# Reading a toxin's mixed surface with a nanobody

The target is a RelE/ParE family toxin from a Microbacteriaceae bacterium, the toxin half of a type II toxin-antitoxin pair. Its binding site poses a mixed chemical problem: greasy strand residues lie beside acidic ones, with a lysine-bearing helix and a tryptophan-bearing loop at the edges. A binder must cover the grease without stranding the charges. The structures and the outcomes here are all computed by a model that scores the interface; none of it is measured.

Target sequence: MLDSPEWTLEWSLKADRQIRKLDKSVVQRVLRKLEWLKQNPNPRELLTELKDNWAGCYRLRIQEYRVILEILEGTHTLLVLEVGHRKDIYSDQ

Starting nanobody sequence: QVQLVETGGGLVQAGGSLRLSCVASGGTDNIDTQGWFRQAPGKERDFVAGIIFSSGRTYYQDSVKGRFTISRDNAKNTVYLQMNSLKPEDTAVYYCKAIYTDDDGGGRLSPVWGRGTLVTVSS

Nanobody residues are numbered sequentially along this chain. At the start, CDR2 meets the target's Glu10, where the binder's Arg57 forms a salt bridge. CDR3 spans the target's Lys14, Leu81 and Trp54, and the binder's Lys97 pairs with the target's Glu70.

## CDR3 across the lysine and the strand

Q: Glycine 107 to arginine puts a long, positive side chain in CDR3. How does the design fare?

A: Predicted affinity falls, and the parent stays. Glycine's backbone hydrogen-bonds to the target's Lys14; arginine 107 has no confidently placed contact. Bringing a positive charge towards a lysine is a likely part of the problem.

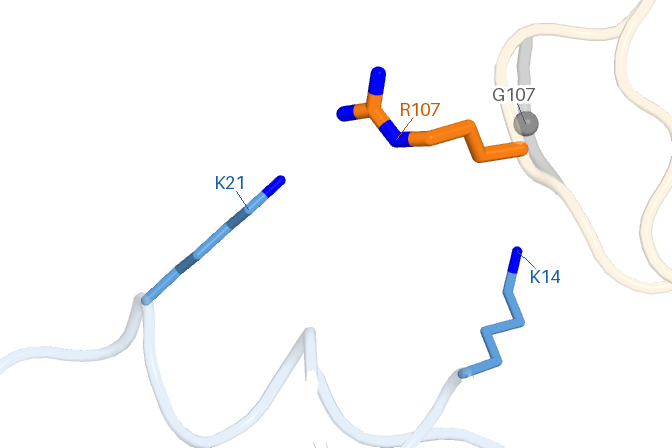
Close-up of glycine 107 to arginine, with the old side chain gray, the new one orange and the target's Lys14 and Lys21 blue. Each close-up shows one of several predicted models, with close polar atoms joined by dashes; the text goes by what most predictions agree on, which may be fewer bonds.

Q: Isoleucine 99 to phenylalanine, also in CDR3, swaps one greasy side chain for a larger, aromatic one. Better or worse?

A: Predicted binding is improved, and this design becomes the parent. Isoleucine packs only against the target's Leu81, while phenylalanine also reaches Trp54 and Cys57. The larger aromatic surface probably suits this greasy patch. Elsewhere, the binder's Asp32 gains contacts with the target's Leu13 and Lys14.

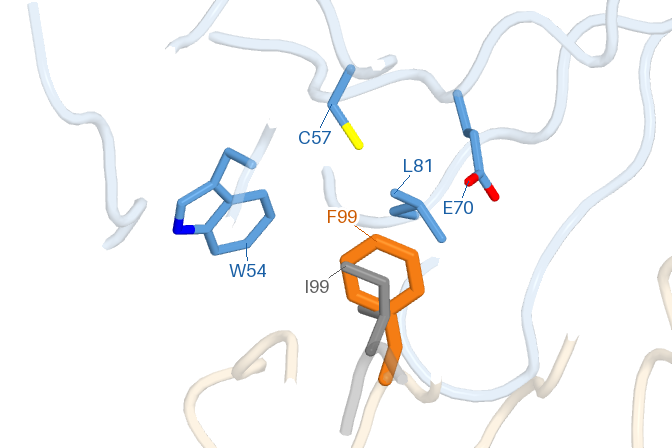
Close-up of isoleucine 99 to phenylalanine, with the target's Trp54, Cys57, Glu70 and Leu81.

Q: Glycine 105 to arginine adds a long, charged side chain to a CDR3 position. What does it bring?

A: The design is expected to be a stronger binder, and it is the new parent. Glycine 105 has no steady contact, and arginine only brushes the target's Tyr90 and Ser91. More changes nearby: the binder's Thr101 hydrogen-bonds to Lys14, and its Arg108 reaches Lys87's backbone and packs against Asp88. Asp32 loses its contacts with Leu13 and its hydrogen bond to Lys14's backbone. The light touch at 105 does not by itself explain the gain.

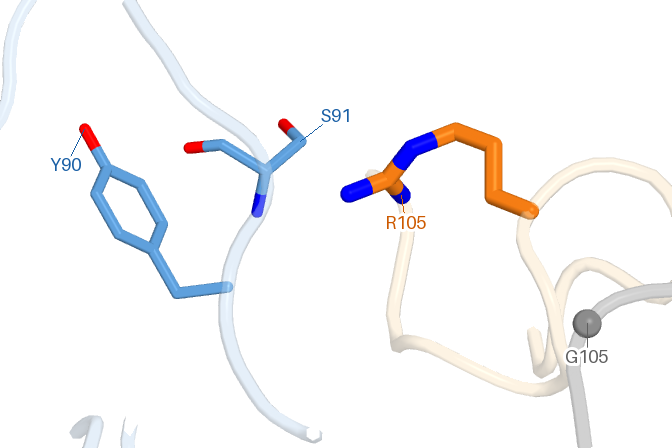
Close-up of glycine 105 to arginine, the old binder laid onto the new pose, with the target's Tyr90 and Ser91.

## CDR1 and CDR2 beside the acidic strand

Q: Two mutations come together: aspartate 32 to glutamate in CDR1, and tyrosine 59 to phenylalanine in CDR2. One lengthens an acid; the other removes a hydroxyl. What is the net effect?

A: Predicted binding is essentially unchanged, so the parent stays. Aspartate 32 touches Lys14 only lightly in this parent; glutamate packs on it and hydrogen-bonds to its backbone. Phenylalanine 59 keeps tyrosine's packing on Glu10, Leu72 and Thr77 but loses the hydrogen bond to Glu10. The gain and loss may offset each other, though the pair cannot show each one's share.

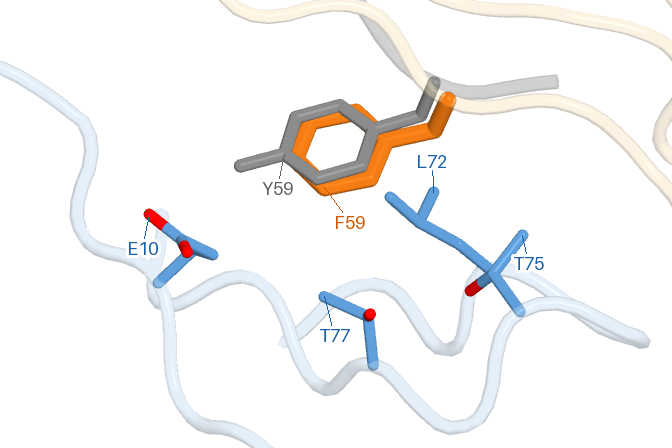
Close-up of tyrosine 59 to phenylalanine, with the target's Glu10, Leu72, Thr75 and Thr77.

Q: Serine 54 to arginine, in CDR2, trades a small polar side chain for a long positive one. Does the site accept it?

A: Predicted affinity falls, and the parent is kept. Both side chains pack against the target's Leu13, but arginine finds no acidic partner, so its charge probably earns little there. The binder's Thr101 also loses its hydrogen bond to Lys14, and Arg108 its packing on Asp88.

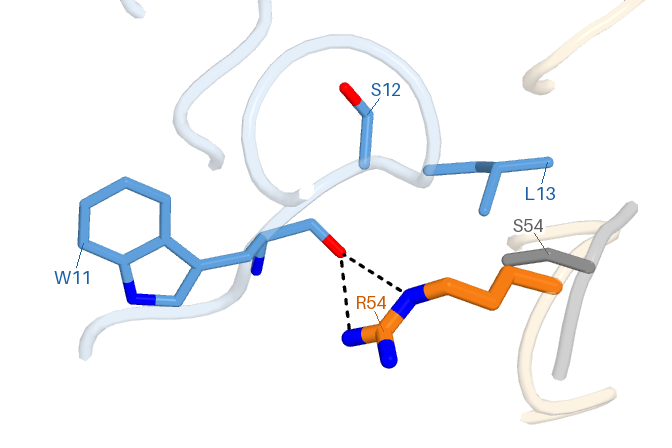
Close-up of serine 54 to arginine, with the target's Trp11, Ser12 and Leu13.

Q: Tyrosine 59 to valine in CDR2 is paired with arginine 108 to histidine in CDR3. Both side chains shrink. Is contact lost or gained overall?

A: Predicted binding is improved, and this double mutant becomes the parent. Valine gives up tyrosine's contacts with Glu10 but packs on Leu72, Thr75 and Thr77. Histidine replaces arginine's contacts with Lys87 and Asp88 by hydrogen bonds to Glu82 and Asp88's backbone, plus packing on Ile89. Asp32 regains its hold on Leu13, while Thr101 loses its bond to Lys14. The smaller side chains may fit more closely, but the credit cannot be divided between them.

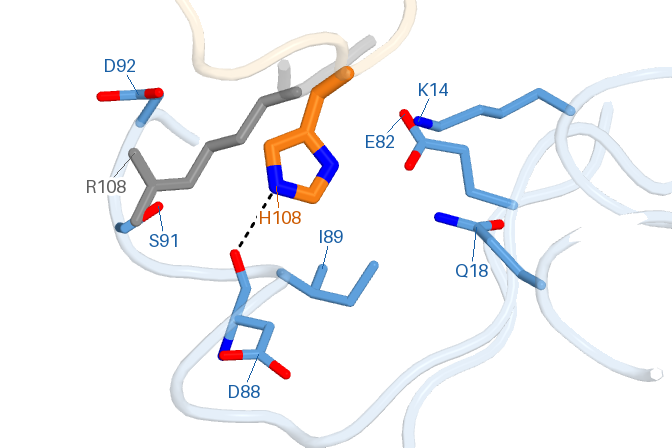
Close-up of arginine 108 to histidine, with the target's Lys14, Gln18, Glu82, Asp88, Ile89, Ser91 and Asp92.

## CDR3 between the helices and the strand

Q: Glycine 107 to threonine tests a smaller, uncharged side chain where arginine was tried before. Is that easier to accept?

A: The design is expected to be a weaker binder, so the parent remains. Threonine keeps the backbone hydrogen bond to Lys14, so the listed contacts do not explain the drop. Perhaps any added bulk is unwelcome here, which would also fit the arginine result.

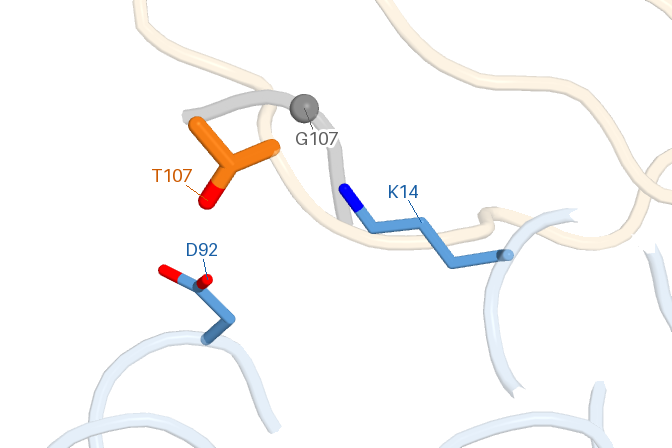
Close-up of glycine 107 to threonine, with the target's Lys14 and Asp92.

Q: Arginine 105 to proline and leucine 109 to glycine are made together in CDR3. What happens when both side chains go?

A: Predicted affinity falls steeply, and the parent stays. Neither new residue has a confidently placed contact. Arginine 105 only grazes Trp54, Asp92 and Gln93, whereas leucine 109 packs on Lys14, Leu81 and Glu82 and makes a backbone hydrogen bond to Glu82. Losing leucine's greasy surface is a plausible cause, but the pair does not isolate it.

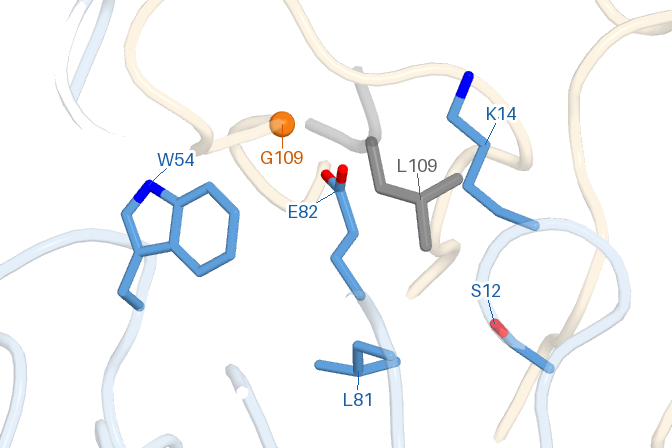
Close-up of leucine 109 to glycine, the variant laid onto the earlier design's pose, with the target's Ser12, Lys14, Trp54, Leu81 and Glu82.

Q: Histidine 108 to lysine puts a full positive charge near the target's acids. Is that an advantage?

A: Predicted binding is reduced, and histidine is retained. It holds Glu82 and Asp88's backbone by hydrogen bonds; lysine only lightly touches Lys14, Asp88 and Ile89. The nearby Lys14 may make a second lysine unwelcome. Thr101 regains a bond to Lys14, but Asp32 loses its contacts with Leu13.

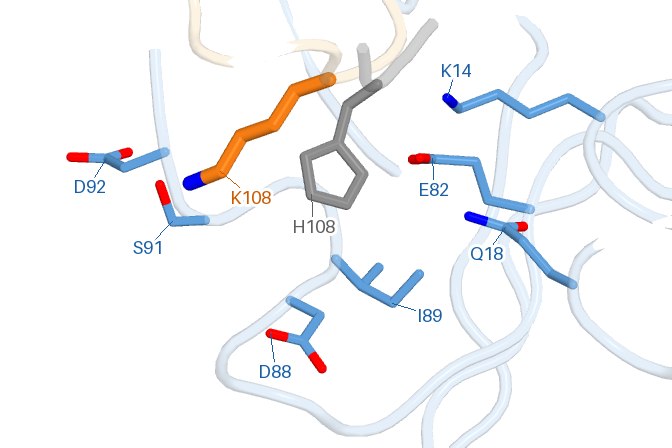
Close-up of histidine 108 to lysine, with the target's Lys14, Gln18, Glu82, Asp88, Ile89, Ser91 and Asp92.

## The Glu10 contact and the aromatic patch

Q: Arginine 57 to phenylalanine, in CDR2, removes a positive charge facing Glu10. How much does that matter?

A: Hardly at all: predicted affinity stays about level, and the parent is unchanged. The salt bridge disappears, yet phenylalanine still packs on Glu10. Valine 59 also loses its contacts with Leu72 and Thr77. Added greasy surface may compensate for the lost charge pairing, though the contacts do not show how.

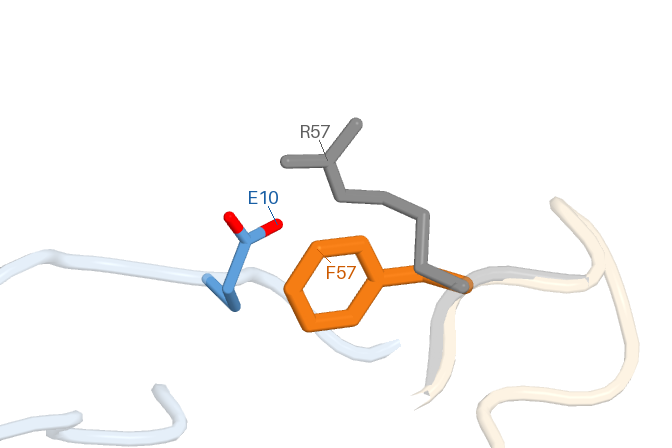
Close-up of arginine 57 to phenylalanine, with the target's Glu10.

Q: Phenylalanine 99 to histidine keeps an aromatic ring in CDR3 but makes it smaller and polar. Is a ring enough?

A: The design is expected to be a weaker binder, and phenylalanine stays. Histidine gains a hydrogen bond to Glu70 and keeps Leu81, but loses Trp54 and Cys57. Its polarity probably suits the greasy patch less well. Asp32 also lets go of Ser12 and Leu13.

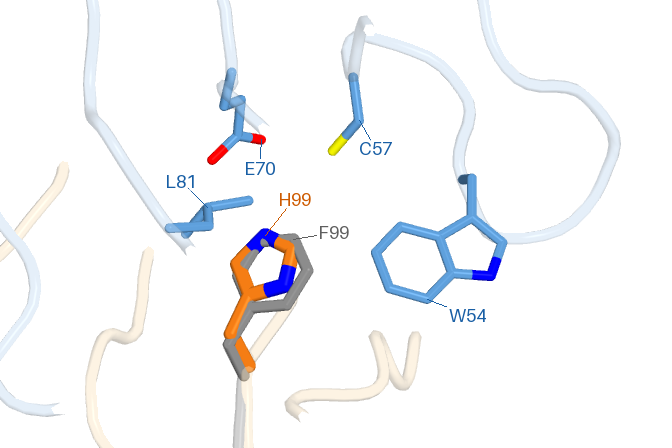
Close-up of phenylalanine 99 to histidine, with the target's Trp54, Cys57, Glu70 and Leu81.

## The tryptophan loop and the CDR1 acid

Q: Proline 111 to histidine, late in CDR3, replaces a compact side chain with a polar ring. Can it serve?

A: Predicted affinity falls sharply, so the parent holds. Proline packs on the target's Asn53 and Trp54; histidine has no confidently placed contact. Its larger, polar side chain may not fit there.

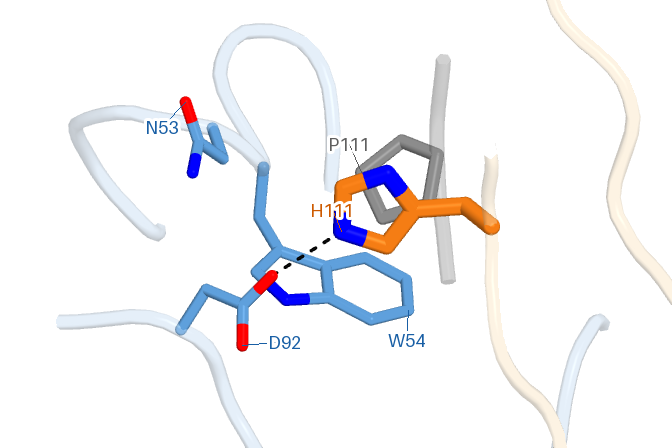
Close-up of proline 111 to histidine, with the target's Asn53, Trp54 and Asp92.

Q: Aspartate 32 to threonine in CDR1 joins arginine 105 to tyrosine in CDR3. Both charges go. What follows?

A: Predicted binding is greatly reduced, and the parent stays. Aspartate packs on Ser12 and Leu13 and hydrogen-bonds to the backbones of Leu13 and Lys14; arginine makes only light contacts. Neither replacement is confidently placed. Loss of the acid beside Lys14 could contribute, but the two effects are not separated.

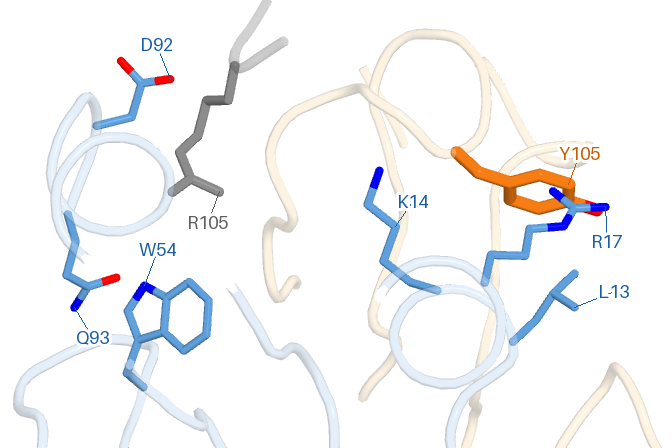
Close-up of arginine 105 to tyrosine, the variant laid onto the earlier design's pose, with the target's Leu13, Lys14, Arg17, Trp54, Asp92 and Gln93.

Q: Aspartate 32 to serine is made alone. Can a small, neutral, polar residue do the acid's work?

A: The design is expected to be a much weaker binder, and aspartate is kept. Serine barely reaches Ser12 and Leu13 and makes neither backbone hydrogen bond. Its shorter, uncharged side chain is a likely reason. The damage spreads: histidine 108 loses its contacts with Glu82.

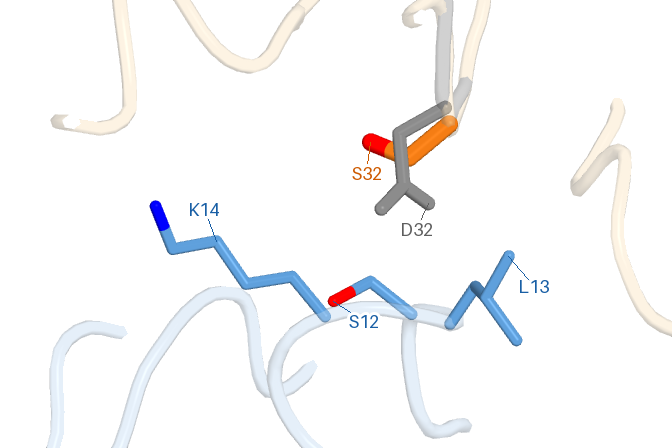
Close-up of aspartate 32 to serine, with the target's Ser12, Leu13 and Lys14.

Q: Aspartate 32 to tyrosine in CDR1 is combined with threonine 101 to histidine in CDR3. Do two rings find a place?

A: Predicted affinity drops far below the parent's, so the parent is retained. Neither ring has a confidently placed contact. Aspartate's hydrogen bonds are gone, while threonine had only lightly touched Lys14. The pair alone does not say which mutation does the harm.

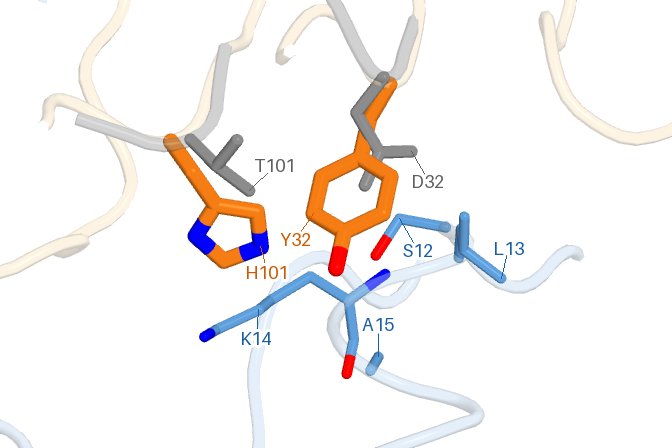
Close-up of aspartate 32 to tyrosine and threonine 101 to histidine, the variant laid onto the earlier design's pose, with the target's Ser12, Leu13, Lys14 and Ala15.

## Rings and proline near Trp54

Q: Phenylalanine 99 to tryptophan enlarges the CDR3 aromatic. Does more surface help further?

A: Predicted binding is about the same, and phenylalanine stays in the parent. Tryptophan keeps the packing on Trp54, Cys57, Glu70 and Leu81 and adds a hydrogen bond to Glu70. Against that, proline 111 and the binder's Trp113 lose contacts with Asn53, which may cancel the gain.

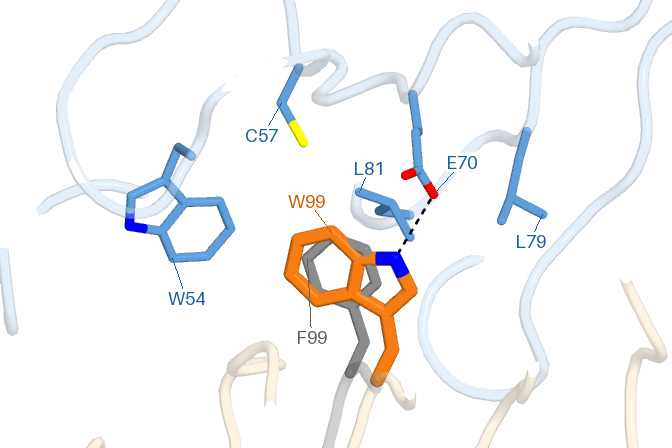
Close-up of phenylalanine 99 to tryptophan, with the target's Trp54, Cys57, Glu70, Leu79 and Leu81.

Q: Proline 111 to alanine shortens the side chain without making it polar. Is this gentler than histidine?

A: No: predicted affinity again falls far, and the parent keeps its proline. Alanine still packs on Asn53 and Trp54 and even adds a backbone hydrogen bond to Asn53, so the local contacts do not explain the loss. Away from the site, Asp32 loses its contacts with Ser12 and Leu13.

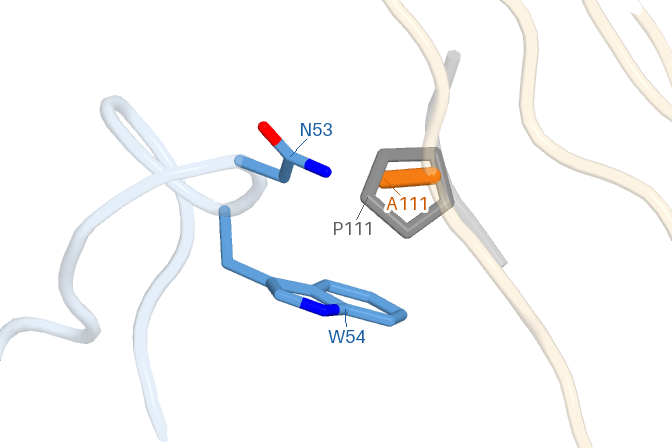
Close-up of proline 111 to alanine, with the target's Asn53 and Trp54.

## CDR1 and the CDR2 strand contact

Q: Aspartate 32 to tyrosine is now made without a partner. What does it do by itself?

A: It is expected to give a much weaker binder, and the parent stands. Tyrosine has no confidently placed contact where aspartate held Leu13 and Lys14. A bulky, neutral ring is probably a poor substitute for a compact acid. This mutation alone is enough for a large predicted loss; histidine 101's share remains unknown.

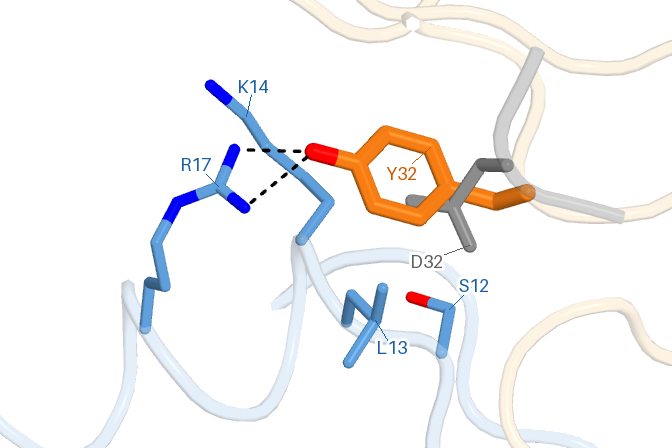
Close-up of aspartate 32 to tyrosine, with the target's Ser12, Leu13, Lys14 and Arg17.

Q: Valine 59 to threonine, in CDR2, keeps a similar size but adds polarity. Does the strand notice?

A: Predicted affinity is nearly unchanged, so valine is kept. Threonine still packs on Leu72 and Thr75 but loses Thr77, and the binder's Ile52 loses Glu10. The similar size of the two side chains may explain the small effect.

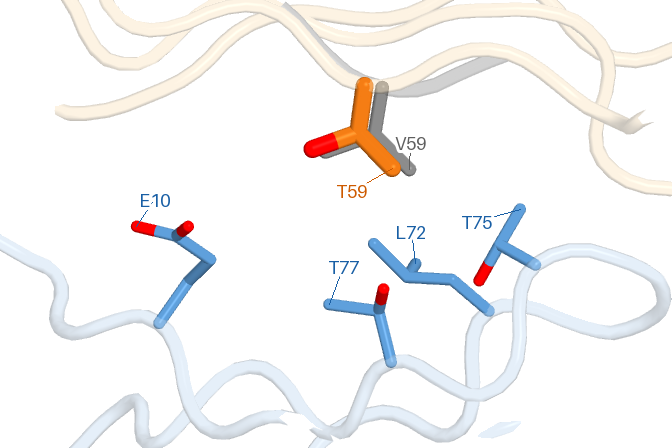
Close-up of valine 59 to threonine, with the target's Glu10, Leu72, Thr75 and Thr77.

The best design overall is the parent from these last comparisons. It carries valine 59, phenylalanine 99, arginine 105 and histidine 108, and its predicted affinity is far above the starting design's.

Final nanobody sequence: QVQLVETGGGLVQAGGSLRLSCVASGGTDNIDTQGWFRQAPGKERDFVAGIIFSSGRTVYQDSVKGRFTISRDNAKNTVYLQMNSLKPEDTAVYYCKAFYTDDDRGGHLSPVWGRGTLVTVSS

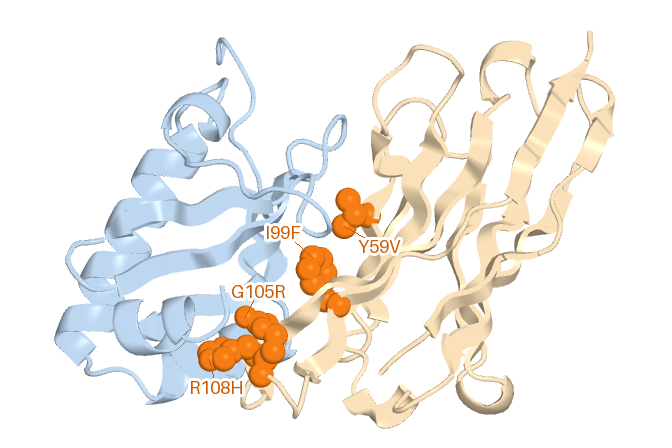
The whole final complex, with the target pale blue, the binder pale orange and the side chains that differ from the start shown as orange spheres.

## What this target wants from a binder

The predictions favor a large, greasy aromatic at position 99, against the target's Trp54, Cys57 and Leu81. Phenylalanine and tryptophan serve about equally, while histidine is weaker. They also favor a compact acid at position 32, beside Leu13 and Lys14. Serine and tyrosine each cost heavily; glutamate was tried only alongside another mutation, in an earlier parent, with little net change.

Proline 111, over Asn53 and Trp54, is best left alone, since both histidine and alanine bring large predicted losses. Glycine 107 is preferred over arginine or threonine near Lys14, and serine 54 over arginine beside Leu13. At 108, histidine is favored over lysine near Glu82 and Asp88; its advantage over arginine was seen only together with valine 59.

Some positions are more forgiving. Arginine or phenylalanine at 57 serves about equally against Glu10, as does valine or threonine at 59 along Leu72 and Thr75. Arginine 105 helps despite light contact, for reasons the contacts leave open. Leucine 109 looks valuable for its packing on Leu81, but it was tested only in a pair. Overall, the predictions favor matching grease with grease, keeping the acid near Lys14, and avoiding extra positive charge where no acid is there to receive it.